# Shaping a minibinder against SufT

This site on SufT, a bacterial Fe-S cluster assembly protein, poses a problem of mixed chemistry. Hydrophobic side chains lie among charged residues and exposed loop backbone, so a binder must cover greasy surface without stranding polar groups.

Target sequence: MRADREHVTFQRPVMVELVPYGTPIEIGAGMTGHITQALGGNFTLVVDGQMVRLKGSDADAIGKDAADAQQHPEPEDDDGADLHTRIYRALATCYDPEIPVNIVELGLIYACEIEPLDDGRSLVRIQMTLTAPGCGMGEVLANEVADKVLALRGVGEVKVDLVFDPPWDRYRMSEAAQLALGL

Starting 71-residue minibinder: RRGRYTREEREEILRELIERYPEFEEYREEIREALLEIDDIQIFIISRRILYGAREESIYEFLRDIVLRRR

A model of the two together, with the target as the first chain:
Amino acid sequence: MRADREHVTFQRPVMVELVPYGTPIEIGAGMTGHITQALGGNFTLVVDGQMVRLKGSDADAIGKDAADAQQHPEPEDDDGADLHTRIYRALATCYDPEIPVNIVELGLIYACEIEPLDDGRSLVRIQMTLTAPGCGMGEVLANEVADKVLALRGVGEVKVDLVFDPPWDRYRMSEAAQLALGL
Amino acid sequence: RRGRYTREEREEILRELIERYPEFEEYREEIREALLEIDDIQIFIISRRILYGAREESIYEFLRDIVLRRR
Repeated sequence: MRADREHVTFQRPVMVELVPYGTPIEIGAGMTGHITQALGGNFTLVVDGQMVRLKGSDADAIGKDAADAQQHPEPEDDDGADLHTRIYRALATCYDPEIPVNIVELGLIYACEIEPLDDGRSLVRIQMTLTAPGCGMGEVLANEVADKVLALRGVGEVKVDLVFDPPWDRYRMSEAAQLALGL
Repeated sequence: RRGRYTREEREEILRELIERYPEFEEYREEIREALLEIDDIQIFIISRRILYGAREESIYEFLRDIVLRRR
């Protein structure tokens, strides 16, 4: 695996999140590291032994653009599908920074409810979990979920709750996800 | 249904962990017990952290969480 490492040098100072803590830290220009995952529009890297998440909007900091972290082009928002379907397509673009399976296939979404708002748009309520309780990256991931769902046409408000009852287990993963991870 | 990581594979991960982070030797038995009981996805995570050369602090945090959570 060492031969597969993609090394980068940071071109400017940038705020990243420590993995798994979610703590924001700054990486200075000239620091070097390597990419361990580039999925869902974000990068996971090791920089001086620290695992960090870099948002795709900051991809230029490592000499990349956001497209370099996309597994697929962003899904079309409005292709005639109902809102629930469009929400799940957006959720399927979100990844845990250490697990190369999207959060829908990983079985992290416990509930998704749509309620009308007075202005004709929708309130979307999502209950999601994590593979391990107490992981600080959960808030970062929940915020990404909220942002992607809020960006959908017809959505006026999003509430994402992290829940840990019932606890997540591996049998919540799709068969495809289990296969992809060698499980 | 079927666990991907066998007991033997979990023992191998323990050996690799101690080889790369010898400071954890004094906790070998506690770590073995936890590695034999945790979910396969947690084994996947620690294996990749070892593979990518994460600092011992990242390994320690993972181990602390799985040991304390079990107790």

All structures and binding changes here are computed, not measured. Substitutions are always in the binder, and each mutant is made from and compared with the running best, initially the starting design.

## Helix 3 and the following loop

In helix 3, Ile41 rests against target Ile99 and Trp168, while Arg49 contacts target Pro20 and Met51 and forms a salt bridge with Glu98. What do Ile41→Pro and Arg49→Phe mean for target engagement?

Prediction: Probably far weaker engagement. No reliable bound structure emerges. Proline may distort the helix, and phenylalanine cannot keep the salt bridge.

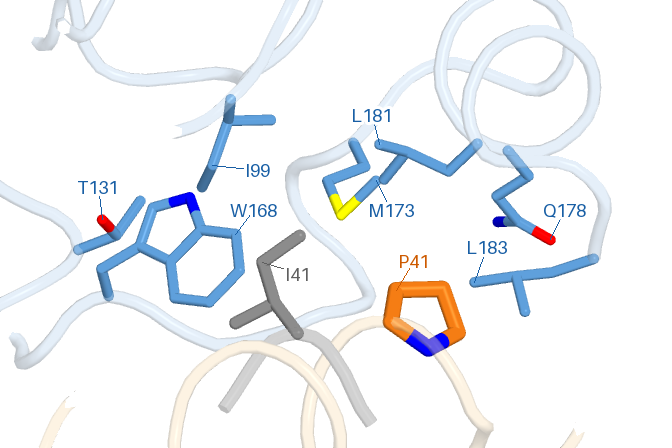
Ile41→Pro near target Ile99 and Trp168, with the old side chain gray, the new one orange and target residues blue. Here and below, any dashes link polar atoms that lie close in one sampled model; the text goes by what most predictions agree on, which may be fewer bonds.

Loop residue Arg55 pairs with target Asp48, lies along Gly49 and Gln50, and shares a backbone hydrogen bond with Gly49. What does Arg55→Leu, with Arg49→His opposite target Glu98, do to the interaction?

Prediction: It loosens the interaction. The binder's placement becomes uncertain, plausibly because both arginine salt bridges are removed.

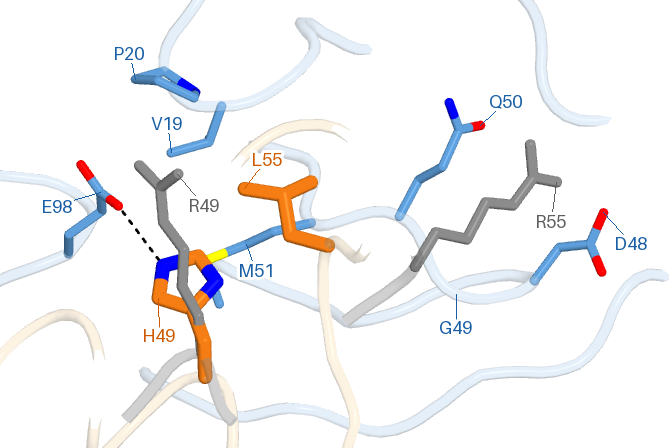
Arg49→His and Arg55→Leu with target Pro20, Asp48, Met51 and Glu98.

Arg49→Ala and Arg55→Tyr replace the same partners of target Glu98 and Asp48. Which word describes the binding consequence?

Prediction: Decline. Again there is no dependable pose. Lost charge pairing may contribute, but the two positions cannot be judged separately.

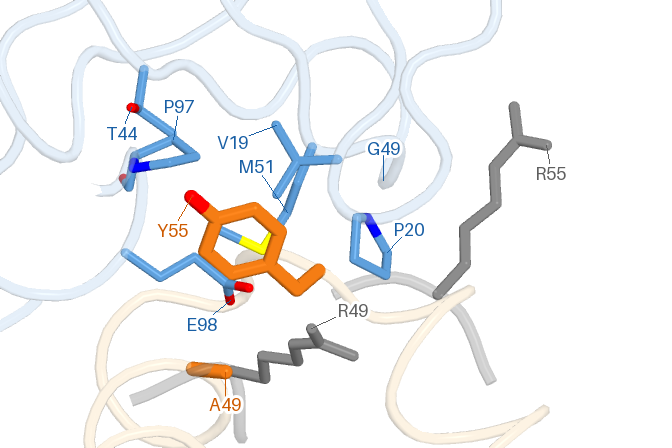
Arg49→Ala and Arg55→Tyr laid onto the earlier design's pose, near target Gly49, Met51 and Glu98.

Beside Ile41, which meets target Ile99 and Trp168, binder Gln42 only grazes target Ala132. Is a mutant with Ile41→Val and Gln42→Lys likely to gain or lose affinity?

Prediction: Likely to lose affinity. Its contacts cannot be assigned reliably. Valine may cover the hydrophobic patch less fully, or the added charge may be unwelcome.

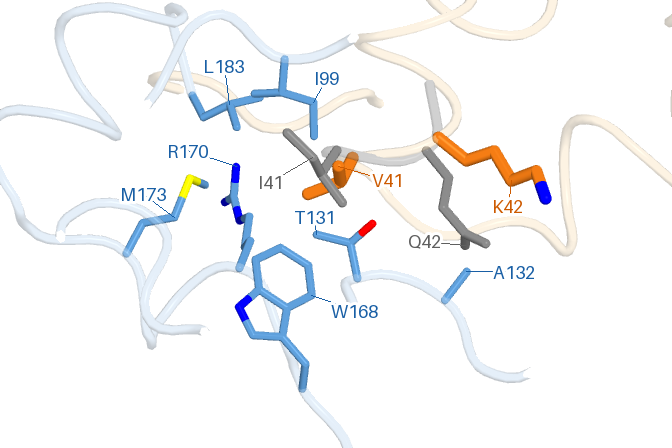
Ile41→Val and Gln42→Lys with target Ile99, Ala132 and Trp168.

Loop residue Ala54 brushes target Gly49 and Met51, and Glu61 in helix 4 leans on target Tyr21. Is binding better after Ala54→Asn and Glu61→Thr?

Prediction: Not better; about unchanged. Asn54 only skims target Val46 and Met51, and Thr61 keeps the tyrosine contact, suggesting little new surface is buried. The starting design remains the running best.

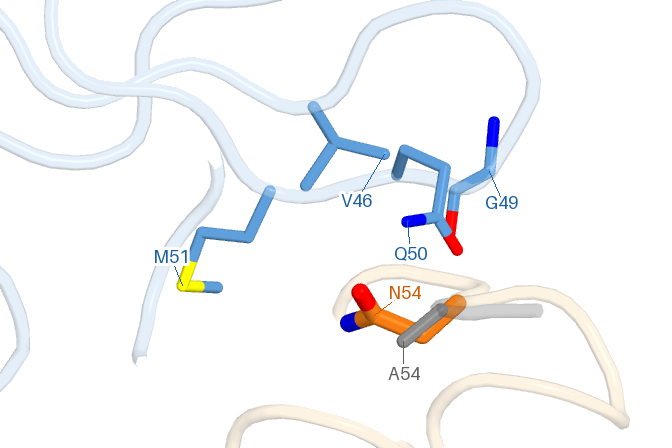
Ala54→Asn beside target Val46, Gly49, Gln50 and Met51.

Tyr52 in helix 3 sits against target Thr36, while Ala54 scarcely reaches target Met51. What follows for engagement from Tyr52→Asp and Ala54→Leu?

Prediction: Probably far stronger engagement, and both substitutions enter the running best. Asp52 still meets target Thr36, and Leu54 settles onto target Val46 and Met51. Leucine plausibly buries these hydrophobic strand residues as alanine and asparagine cannot, although Asp52 may share the credit.

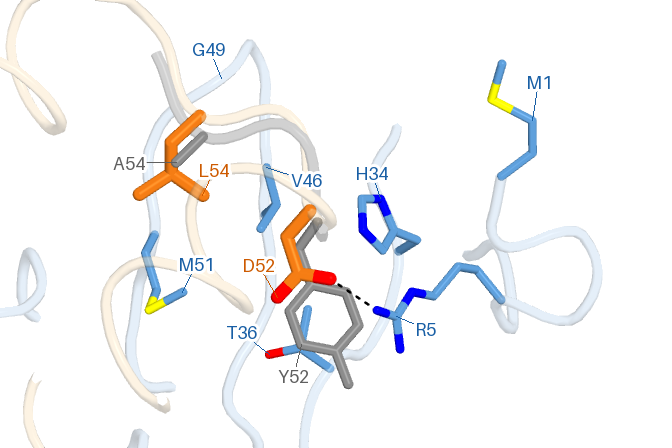
Tyr52→Asp and Ala54→Leu with target Thr36, Val46 and Met51.

## The amino terminus and the interface rim

Arg1 has no lasting target partner, and Leu51 in helix 3 now touches target Arg2. What do Arg1→Leu and Leu51→Tyr do to the interaction?

Prediction: Nothing notable; the interaction holds, and neither is kept. Leu1 grazes target Leu179. Tyr51 retains the contact with target Arg2, and its backbone hydrogen-bonds to target Arg5, which may need no particular side chain.

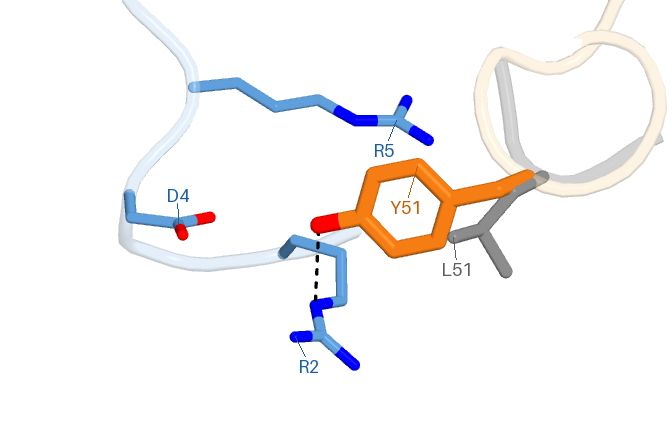
Leu51→Tyr beside target Arg2, Asp4 and Arg5.

Arg4 in the opening loop lies against target Gly182, and Glu61 now just reaches target Tyr21. What binding change follows Arg4→Lys and Glu61→Gln?

Prediction: None. Gln61 sits more firmly on target Tyr21, but Lys4 presses against the like charge of target Arg170, perhaps offsetting any benefit. The running best stays.

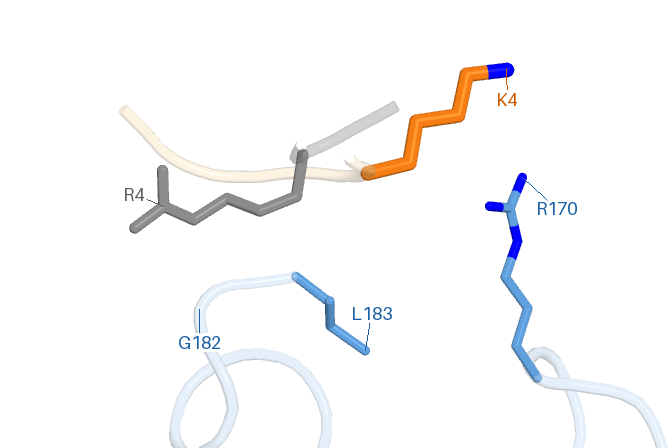
Arg4→Lys near target Arg170, Gly182 and Leu183.

Asp40 in helix 3 forms a salt bridge with target Arg170 and touches Leu183, while Ser58 in helix 4 skims target Gly49. Are Asp40→Tyr and Ser58→Thr likely to raise or lower affinity?

Prediction: Likely to lower it. Tyr40 contacts both former partners and hydrogen-bonds to the arginine, and Thr58 stays peripheral. A neutral hydrogen bond may be a poor replacement for the charge pair.

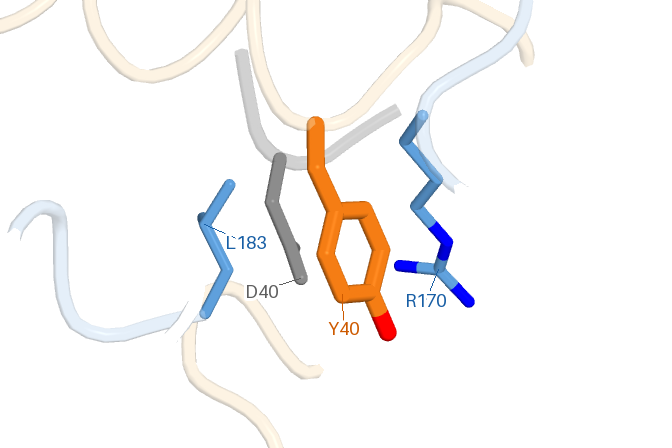
Asp40→Tyr with target Arg170 and Leu183.

Leu51 touches target Arg2. Arg55 lies along target Gly49 and Gln50, keeping its backbone bond but, in this running best, no salt bridge. Is binding better after Leu51→Gln and Arg55→Ser?

Prediction: Better, yes, and both are carried forward. Ser55 keeps the backbone bond and adds hydrogen bonds to target Gln50 and the Gly49 backbone. The backbones of Gln51 and Asp52 bond to target Arg5 and His34, respectively. A small polar residue seems to suit position 55, though its effect is not isolated.

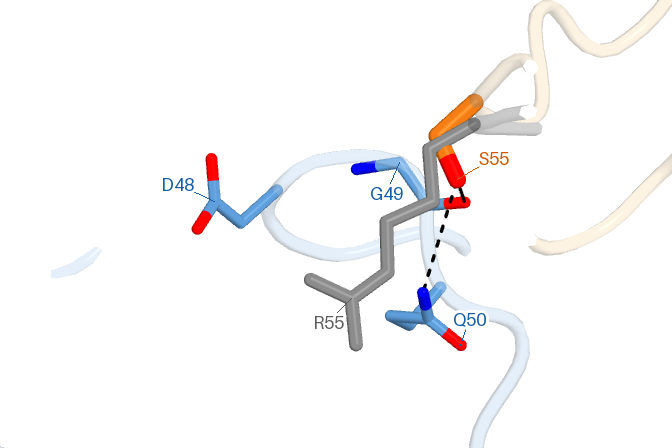
Arg55→Ser beside target Asp48, Gly49 and Gln50.

## The central helix face and its flanking loops

Ile45 in helix 3 rests on target Ile99, while Arg69 in helix 4 has no regular partner. How do Ile45→Tyr and Arg69→Phe affect engagement?

Prediction: Probably weaker engagement. Tyr45 contacts target Glu98 and Ile99 and hydrogen-bonds to Thr131, while Phe69 remains unengaged. Binder Phe44 shifts from target Pro100 to Ile99, and hydrogen bonds to target Thr36 and Gln50 disappear, suggesting that the new ring displaces the helix.

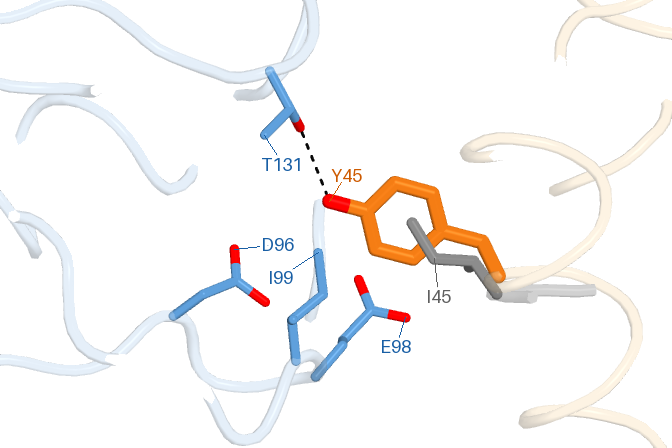
Ile45→Tyr among target Asp96, Glu98, Ile99 and Thr131.

Gly3 in the opening loop brushes target Arg170, and Ser55 hydrogen-bonds to target Gly49 and Gln50. What happens to the interaction with Gly3→Phe and Ser55→Phe?

Prediction: It loosens greatly. No trustworthy pose remains. Phenylalanine lacks serine's hydroxyl, and replacing glycine may also restrict the opening loop.

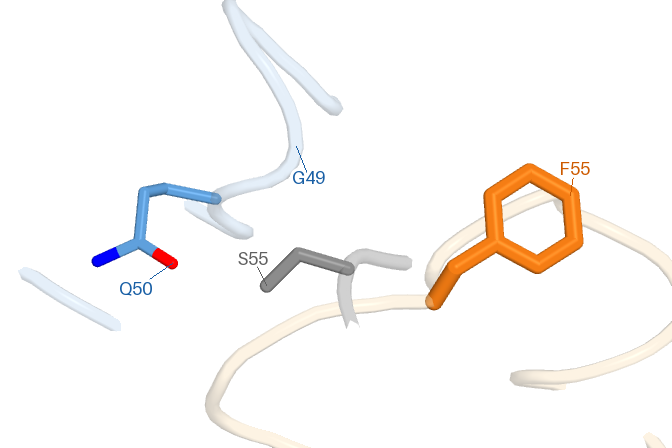
Ser55→Phe beside target Gly49 and Gln50.

Arg4 contacts target Gly182 and Leu183, and Phe44 in helix 3 covers target Pro100 and Leu181. Which word sums up binding after Arg4→Ile and Phe44→Lys?

Prediction: Decline. Ile4 keeps both partners. Lys44 touches target Leu181 and bonds to its backbone but leaves Pro100, and hydrogen bonds to target Thr36 and Tyr21 vanish. The new bond may not repay these losses.

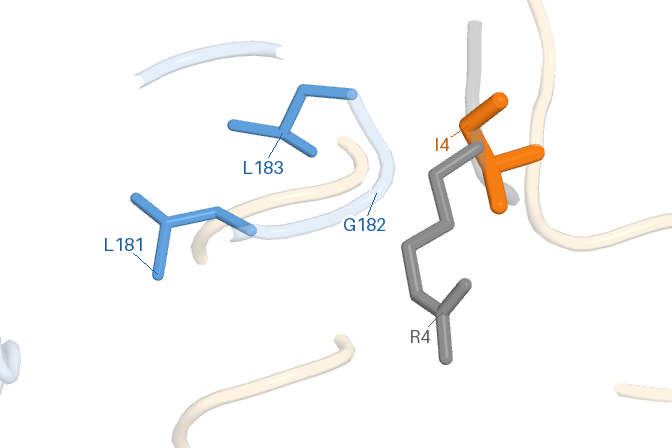
Arg4→Ile near target Leu181, Gly182 and Leu183.

Arg20 in helix 1 makes no persistent contact, and Gln51 bonds through its backbone to target Arg5. Is affinity likely to rise or fall with Arg20→Gln and Gln51→Thr?

Prediction: Likely neither; affinity probably holds, and the running best stays. Gln20 remains unengaged and Thr51 makes the same bond, again suggesting that this side chain matters little.

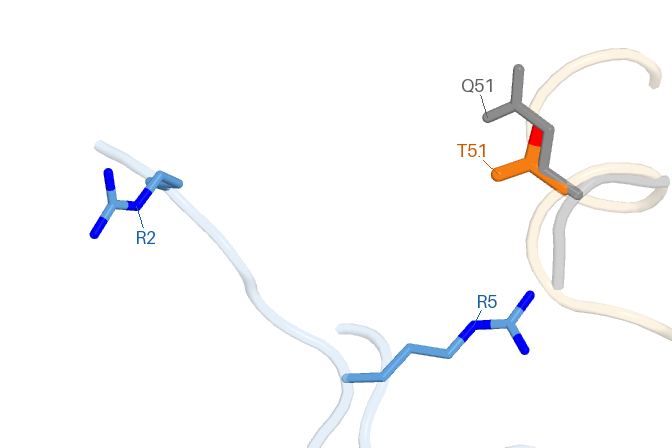
Gln51→Thr with target Arg2 and Arg5.

Tyr5 in the opening loop leans on target Leu183, whereas Ile50 in helix 3 has no stable target contact. Is binding better after Tyr5→Lys and Ile50→Arg?

Prediction: No, it is far worse. Neither new residue holds the target, and binder Arg4 loses target Gly182 and Leu183. The loop may lose an anchor, or Arg50 may disturb the binder's fold; the contacts alone do not explain so large a drop.

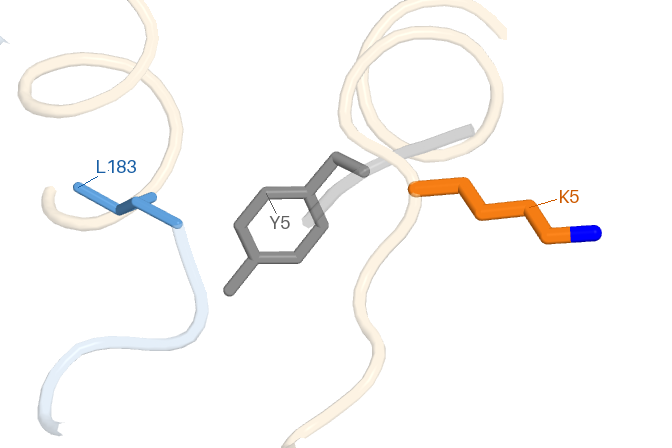
Tyr5→Lys near target Leu183.

Phe44 covers target Pro100 and Leu181, and Ile45 meets target Ile99. What is the consequence of Phe44→Arg and Ile45→Lys for engagement?

Prediction: Probably stronger engagement, and both are kept. Arg44 hydrogen-bonds to the backbone of target Glu98, and Lys45 lies along target Glu98 and Ile99. Binder Phe62 gains target Pro20 and Tyr21, although Ile41 leaves target Ile99. Long, positive side chains plausibly suit this acidic loop while still offering hydrocarbon surface. Given the earlier Lys44 mutant, positive charge at 44 is no guarantee.

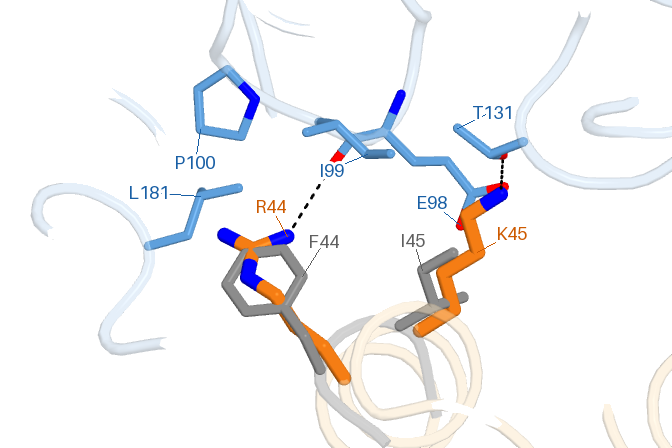
Phe44→Arg and Ile45→Lys with target Glu98, Ile99, Pro100 and Leu181.

## The whole interface

The overall best carries Phe44→Arg, Ile45→Lys, Leu51→Gln, Tyr52→Asp, Ala54→Leu and Arg55→Ser. It is predicted to bind far better than the start, with a confidently modelled interface.

Final sequence: RRGRYTREEREEILRELIERYPEFEEYREEIREALLEIDDIQIRKISRRIQDGLSEESIYEFLRDIVLRRR

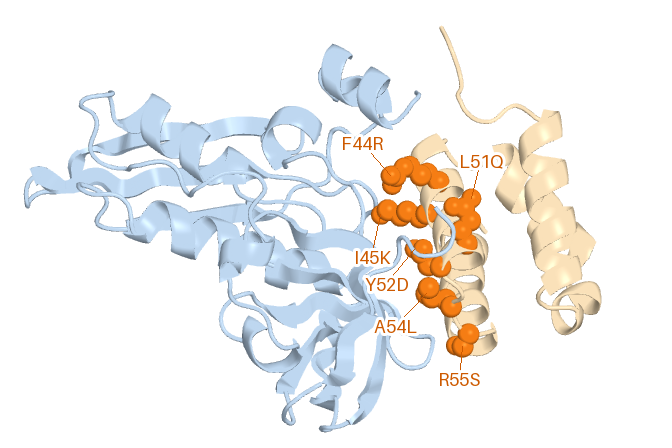
The final complex, with the target pale blue, the binder pale orange and side chains that differ from the start as orange spheres.

The predictions favor hydrophobic side chains at binder position 54, against target Val46 and Met51, and at 41, against target Trp168 and Leu183. They favor complementary charge nearby: Asp40 opposite target Arg170, and Arg44, Lys45 and Arg49 around target Glu98. Small, polar Ser55 suits the target's Gly49 loop, Asp52 fits against target Thr36, and position 51 tolerates variety.

Because substitutions come in pairs, the cautions are inferences. The predictions disfavor mutants that remove the charge at 40 or 49, put proline or valine at 41, place tyrosine at 45 or a bulky hydrophobic residue at 55, or make 5 and 50 both positive.